# Fitting a minibinder to a mycobacterial lipocalin-like protein

A tyrosine stood out from one of the target's strands, offering both an aromatic ring to rest against and a hydroxyl for hydrogen bonding. It belonged to a lipocalin-like domain-containing protein from Mycobacterium, and facing it was our 87-residue minibinder. Every structure and outcome we will discuss was computed, and none was measured.

The target sequence: MMTTTAEELRTKLIGAWTLESYESCALDGSDVTYPLGVDARGVIMYTPDGYMSAQLMRADRTPFDRDDPHHAHDNELAAAAGGYLSYAGPFSVVDDGLIAHHVEVSLLPNWIGGIQYRKAHLRDRYLELGPPEPIVLDGVPRNAKLVWRRS

The starting binder: SEQEFLKVLYEHNMALERLEASPDFKSPEKQKAFAEILNFLIDYARKNKDRMSRITRRIFRNNLRKFARKAEKKEAEKLLAAIKKLF

Predicted structure:
Amino acid sequence: MMTTTAEELRTKLIGAWTLESYESCALDGSDVTYPLGVDARGVIMYTPDGYMSAQLMRADRTPFDRDDPHHAHDNELAAAAGGYLSYAGPFSVVDDGLIAHHVEVSLLPNWIGGIQYRKAHLRDRYLELGPPEPIVLDGVPRNAKLVWRRS
Amino acid sequence: SEQEFLKVLYEHNMALERLEASPDFKSPEKQKAFAEILNFLIDYARKNKDRMSRITRRIFRNNLRKFARKAEKKEAEKLLAAIKKLF
Repeated sequence: MMTTTAEELRTKLIGAWTLESYESCALDGSDVTYPLGVDARGVIMYTPDGYMSAQLMRADRTPFDRDDPHHAHDNELAAAAGGYLSYAGPFSVVDDGLIAHHVEVSLLPNWIGGIQYRKAHLRDRYLELGPPEPIVLDGVPRNAKLVWRRS
Repeated sequence: SEQEFLKVLYEHNMALERLEASPDFKSPEKQKAFAEILNFLIDYARKNKDRMSRITRRIFRNNLRKFARKAEKKEAEKLLAAIKKLF
């Protein structure tokens, strides 16, 4: 078992990672749900100059009726946006298990200008990310875990 | 150090998030506690900004503005003015 320093974590983050799973559950591990479906797809990238980009989506995305995105129907736009999570900006490693994603651009407008903190655990070619504390949704605290695999 | 600045920000952000998530966030007690944490961070940034990188100053400014807008209107206006004067 190896303890990773903040400097080592920063160095090992560099590159691209593909999503293996994205799960949410109750604090006791019960009530497992999949915010973007069981087959969620995603890429997260960390650059040497200190930027990150996260792209996550449902696998079951229905093509729009028309090829021209400026003529997509409202329900198609809502479905496309609701099945996607996208943001980018600088990143920092706060300590040997904590990453800060500084959101400059985001599909979800509510995240712009904020910080998305991630508890981080490196295991071999896998990176586990999740919120540092449970997220309260509709008054109910939940854990989340994303498993990323080095590309 | 940059890591010390980021750690202080993280710890206070967690406290702000806990207050915001509380059912009685709009109560005078919770709004006062919320504003006190933001004022601490504003003062901390004032004392340390010359030692912060350009990116860290931007992170502080954006983060403080985002939380300040969640305070009650009169307090939010005071906080946002203080942040603008600082940055």

On binder helix 1, Y10, N13 and M14 gathered around that tyrosine, target Y117, while K7 and R18 formed salt bridges with target D95 and E133. On binder helix 3, R58 engaged target Y51 and E104, I59 lay against target H102, and N63 and K66 met the target stretch from N110 to I115. Each mutant was built on, and compared with, the best design so far, which we will call the template.

## Along the two helices

We began with E17R in helix 1, which was predicted to bind better. The glutamate had no lasting partner, whereas the arginine brushed target I115 and Y117, and binder K66 gained a hydrogen bond to the backbone of target I112. Longer reach or reversed charge may have helped. This mutant became the template.

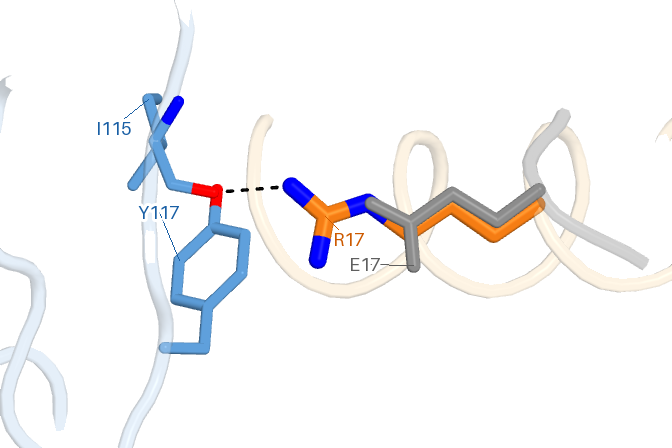
E17R beside target I115 and Y117, with the old side chain gray, the new one orange and target residues blue. The close-ups each come from a single predicted structure, whose polar contacts are dashed; the text follows the consensus of the predictions, so the two can differ.

With I55R in helix 3, predicted binding was essentially unchanged. The isoleucine had grazed target P90; the arginine rested on it and hydrogen-bonded to the backbone of target G50. Extra contacts brought no clear advantage, and I55 stayed.

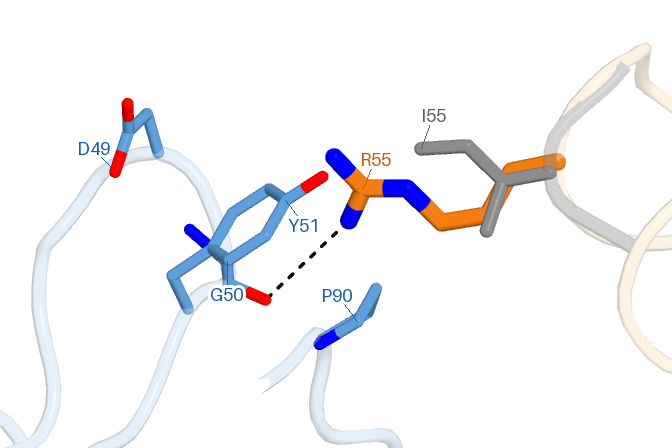
I55R beside target D49, G50, Y51 and P90.

Q3W, near the start of helix 1, gave a large predicted loss. The glutamine had lightly touched target A6, V93, V94 and D95. With tryptophan, the binder could not be placed reliably, so crowding by the ring was only a guess.

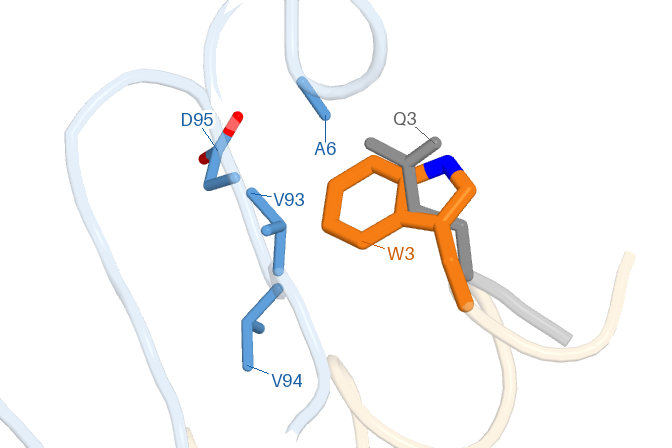
Q3W laid onto the template's pose, near target A6, V93, V94 and D95.

Q3A reduced predicted binding. Alanine kept only a faint touch on target V94. Perhaps this edge suited a slender polar side chain with some reach, which neither replacement offered. The template kept Q3.

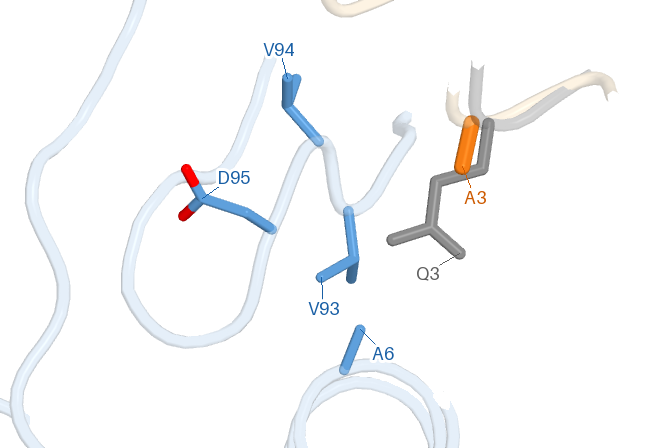
Q3A near target A6, V93, V94 and D95.

## Around the target's glycine pair

N63T in helix 3 left predicted affinity about the same. Asparagine had leaned on target I115, while threonine only skimmed it and target G113, and binder N13 lost its hydrogen bond to target Y117. These changes seemed tolerable, but the mutation was not kept.

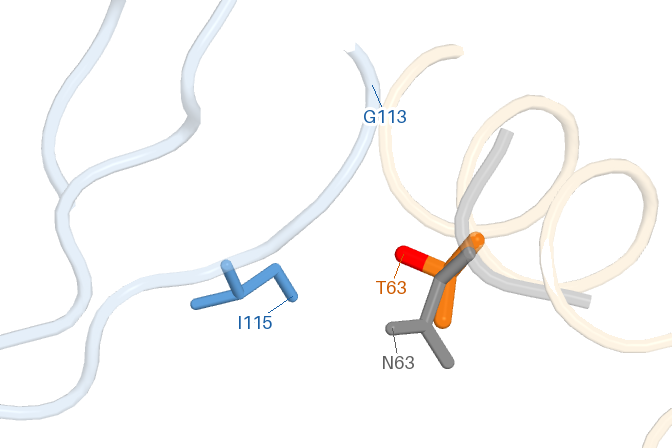
N63T beside target G113 and I115.

K66F, one turn along, produced a large predicted gain. Lysine had hydrogen-bonded to the backbone of target N110 and I112. Phenylalanine gave up those bonds, stayed against target G113 and G114, and added contact with target W111. Glycines leave the backbone exposed, so a flat ring plausibly suited this surface.

Elsewhere, binder Q3 and N63 gained hydrogen bonds to the target backbone at V93 and G113, and binder I55 settled onto target P90, although binder N13 lost its bond to target Y117. The template now carried E17R+K66F.

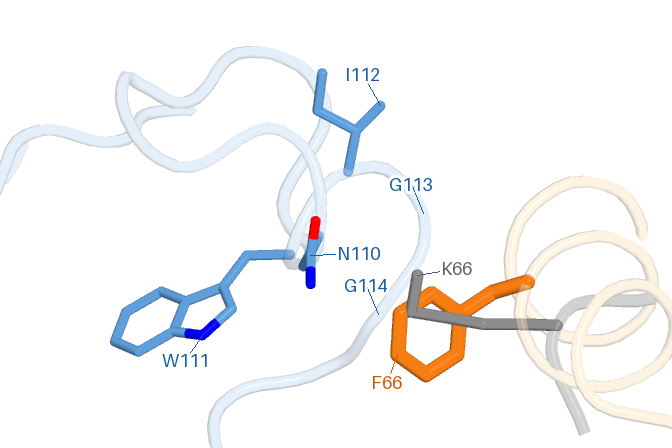
K66F against target N110, W111, I112, G113 and G114.

Over on helix 1, N13V was computed to be strongly unfavorable. Valine preserved asparagine's contact with target Y117 and even added target I115. However, the contacts just gained by binder Q3, I55 and N63 disappeared, suggesting that the whole binder sat differently. N13 stayed.

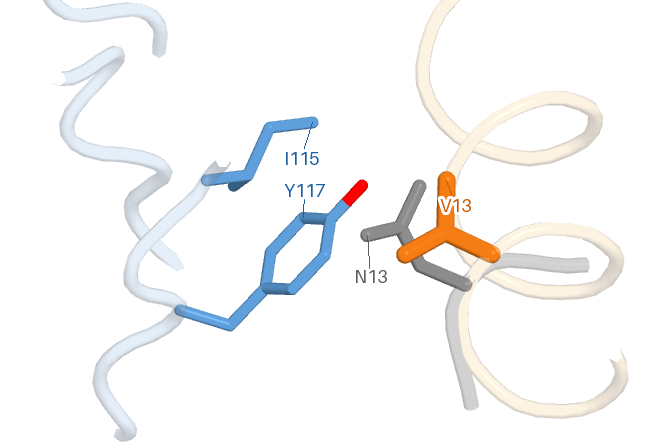
N13V beside target I115 and Y117.

With F66W, predicted affinity decreased. The larger ring still covered target G113 and G114 but lost W111. Among other shifts, binder N13 regained its hydrogen bond to target Y117, while binder R18 lost its salt bridge to target E133. A bigger aromatic apparently fitted less well, and F66 remained.

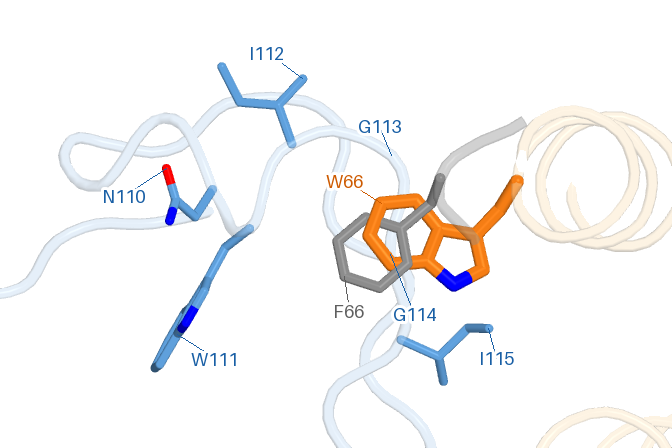
F66W along the target stretch from N110 to I115.

## The face of helix 3

R58K+N63G was predicted to bind far worse. Lysine reproduced arginine's links to target Y51 and E104, but glycine lost asparagine's hydrogen bond to target G113 and scarcely reached I115. Binder Q3 also lost its bonds to the target backbone. Glycine can destabilize a helix, which made it a suspect, but neither mutation was tested alone. Both were dropped.

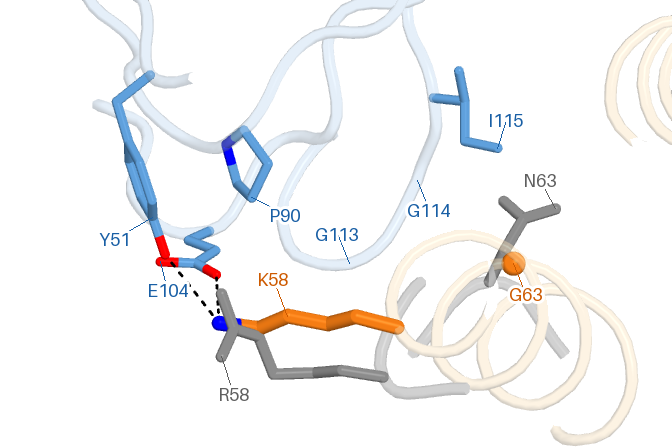
R58K+N63G with target Y51, P90, E104, G113, G114 and I115.

I59L+N63I brought a predicted loss. Leucine kept the contact with target H102 and added I115. Isoleucine at 63 lay against target G114 and I115 but could not make asparagine's bond to G113. Binder R58 also lost its bond to target Y51, and binder F66 left target W111. The added nonpolar contact seemingly failed to compensate, and the pair was set aside.

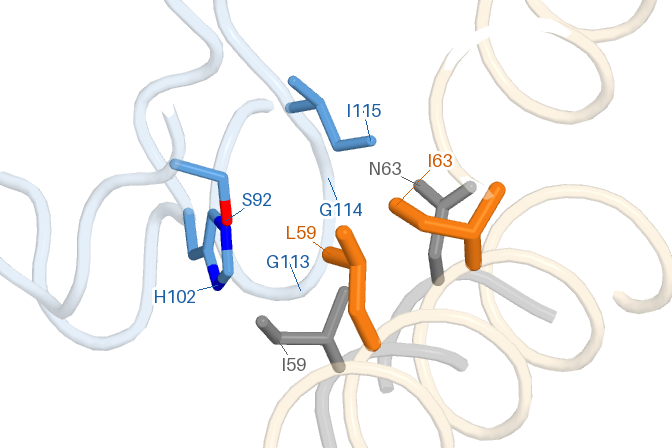
I59L+N63I with target S92, H102, G113, G114 and I115.

F66H was computed to be unfavorable. Histidine covered the target's glycine pair and hydrogen-bonded to the backbone of target I112, yet lost W111. Lysine and tryptophan had also missed that target residue, so reaching it may have been what distinguished phenylalanine, which stayed.

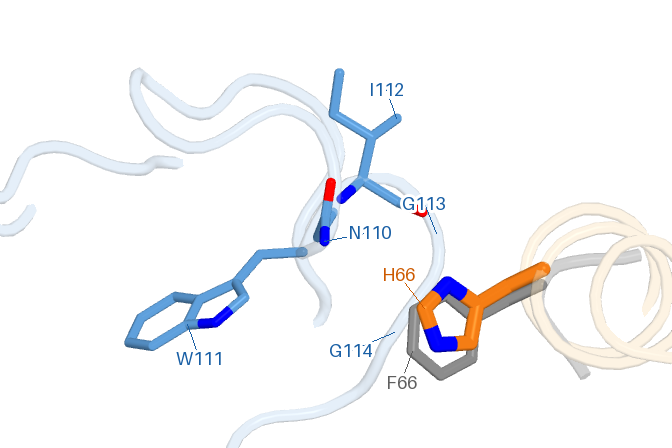
F66H against target N110, W111, I112, G113 and G114.

## The face of helix 1

K7R made no appreciable difference to predicted binding. In this template, the lysine only grazed target V94. Arginine pressed against it and formed a salt bridge with target D95, but exposed ion pairs often add little, because water competes for both partners. K7 was retained.

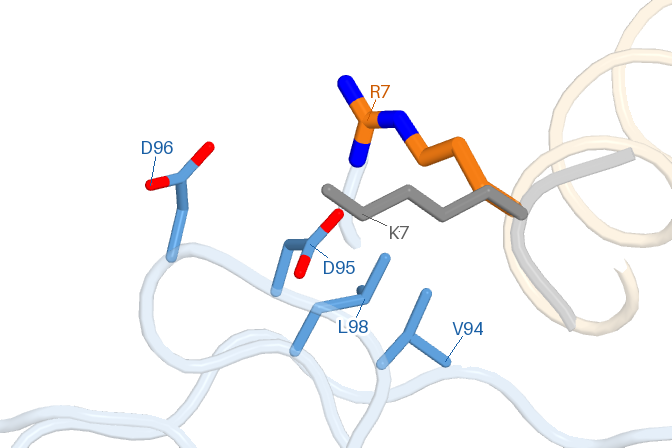
K7R near target V94, D95, D96 and L98.

For K7V+R18H, predicted affinity decreased sharply. Valine, like lysine, hardly met target V94, while histidine lost arginine's salt bridge to target E133 and found no other partner. Binder Q3, I55 and N63 shed contacts too. Removing positive charge near acidic target residues was a plausible cause, though the two mutations could not be separated. Neither was kept.

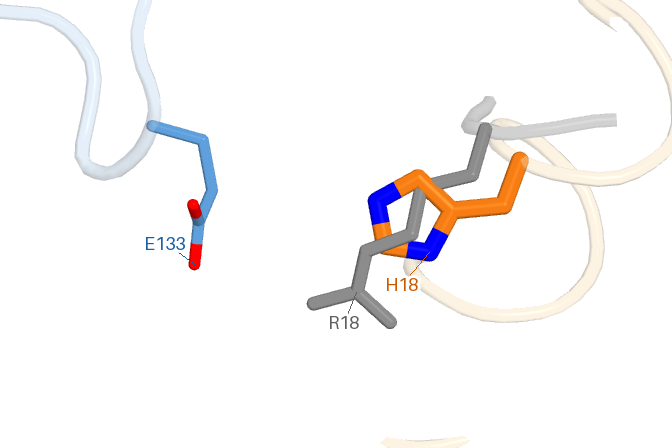
The R18H mutation beside target E133.

Y10R was predicted to bind much worse. The binder's tyrosine had nestled against target L98 and Y117, with its backbone hydrogen-bonded to the latter. The mutant yielded no trustworthy arrangement of the complex. A flexible, charged side chain probably made a poor substitute on this largely nonpolar patch, and the tyrosine stayed.

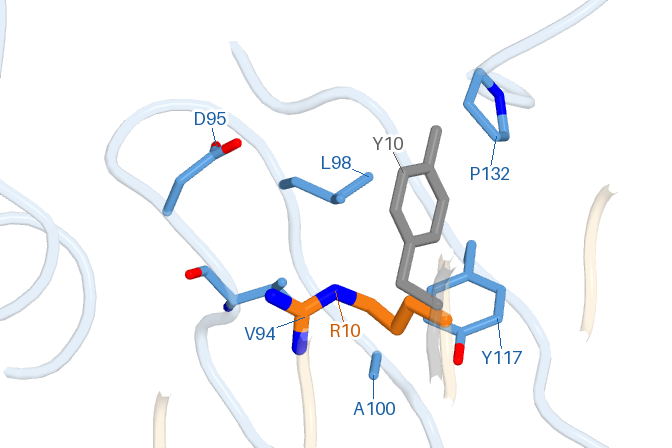
Y10R laid onto the template's pose, among target V94, D95, L98, A100, Y117 and P132.

N13S greatly reduced predicted binding. Serine still touched target Y117, but binder M14 moved from there toward target P132 and E133, and binder L9 and I55 lost their hold on target I115 and P90. As with valine, the local contact did not explain the outcome; asparagine's particular shape and polarity may have helped seat the helix. The template was unchanged.

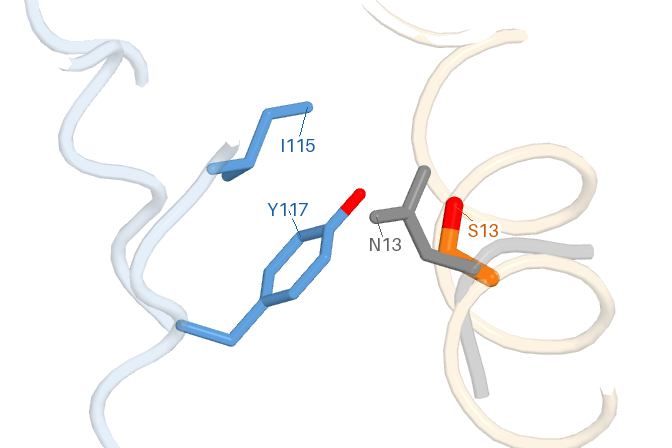
N13S beside target I115 and Y117.

## Around target P90 and S92

With L6D+I55R, one mutation on each contacting helix, predicted affinity increased. Leucine had simply rested on target S92, whereas aspartate hydrogen-bonded to it and lay against V94. Arginine kept isoleucine's contact with target P90, added Y51 and bonded to the backbone of D49. Among other adjustments, binder K7 met target D95, and binder M14 exchanged target Y117 for P132 and E133.

I55R alone had been neutral, which hinted at a role for the aspartate, but that test used an earlier template. The credit therefore went to the pair, and both entered the template.

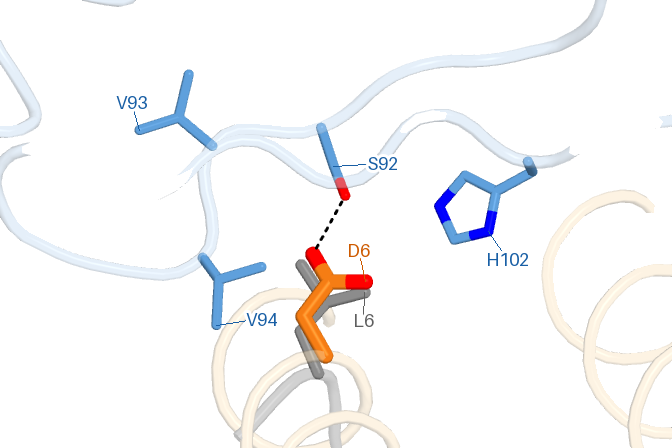
The L6D mutation beside target S92, V93, V94 and H102.

R55W+N62L gave a large predicted loss. Tryptophan held on to target P90 but lacked arginine's contacts with D49 and Y51. Leucine at 62, like the asparagine before it, only skimmed target G113. The visible changes pointed toward position 55, without ruling out a cost at 62, and the pair was discarded.

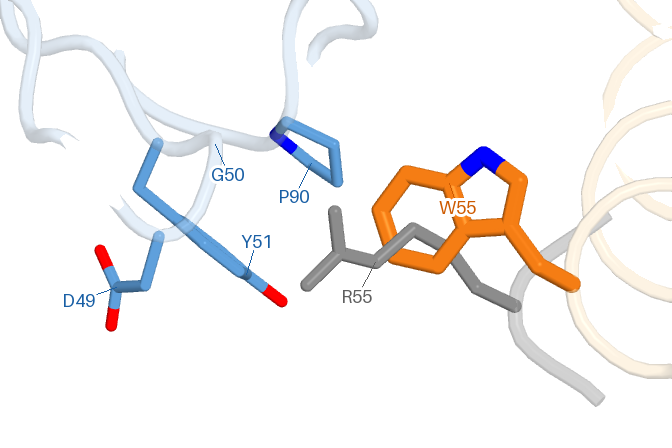
The R55W mutation beside target D49, G50, Y51 and P90.

## The whole interface

The best design overall carried L6D+E17R+I55R+K66F. It was predicted to bind far better than the starting binder, with a confidently modelled interface.

Its sequence: SEQEFDKVLYEHNMALRRLEASPDFKSPEKQKAFAEILNFLIDYARKNKDRMSRRTRRIFRNNLRFFARKAEKKEAEKLLAAIKKLF

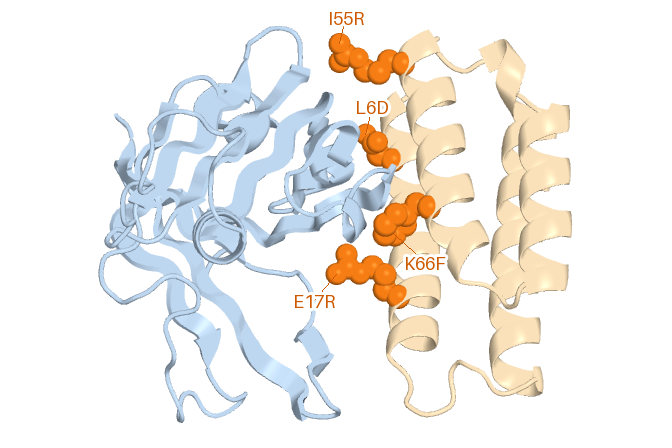
The final complex, with the target pale blue, the binder pale orange and the side chains from L6D+E17R+I55R+K66F as orange spheres.

So what did this target want from a binder? The predictions favored an aromatic anchor on each contacting helix: tyrosine at binder position 10 against target L98, Y117 and P132, and phenylalanine at 66 against target W111, G113 and G114.

Around these, they favored glutamine at binder position 3 near the backbone of target V94, asparagine at 13 against target Y117, and arginine at 17 reaching the backbone of target I115. Aspartate at 6 and arginine at 55 were favored as a pair. The best design also retained arginines at 18 and 58 opposite target E133 and E104, isoleucine at 59 on target H102, and asparagine at 63, where threonine had been tolerated.

The predictions argued against arginine at binder position 10, tryptophan or alanine at 3, valine or serine at 13, and lysine, histidine or tryptophan at 66. They also disfavored K7V+R18H, R58K+N63G, I59L+N63I and R55W+N62L as combinations. Added bulk or an extra contact was no guarantee of a predicted gain, and each side chain had to be judged along with what happened across the rest of the interface.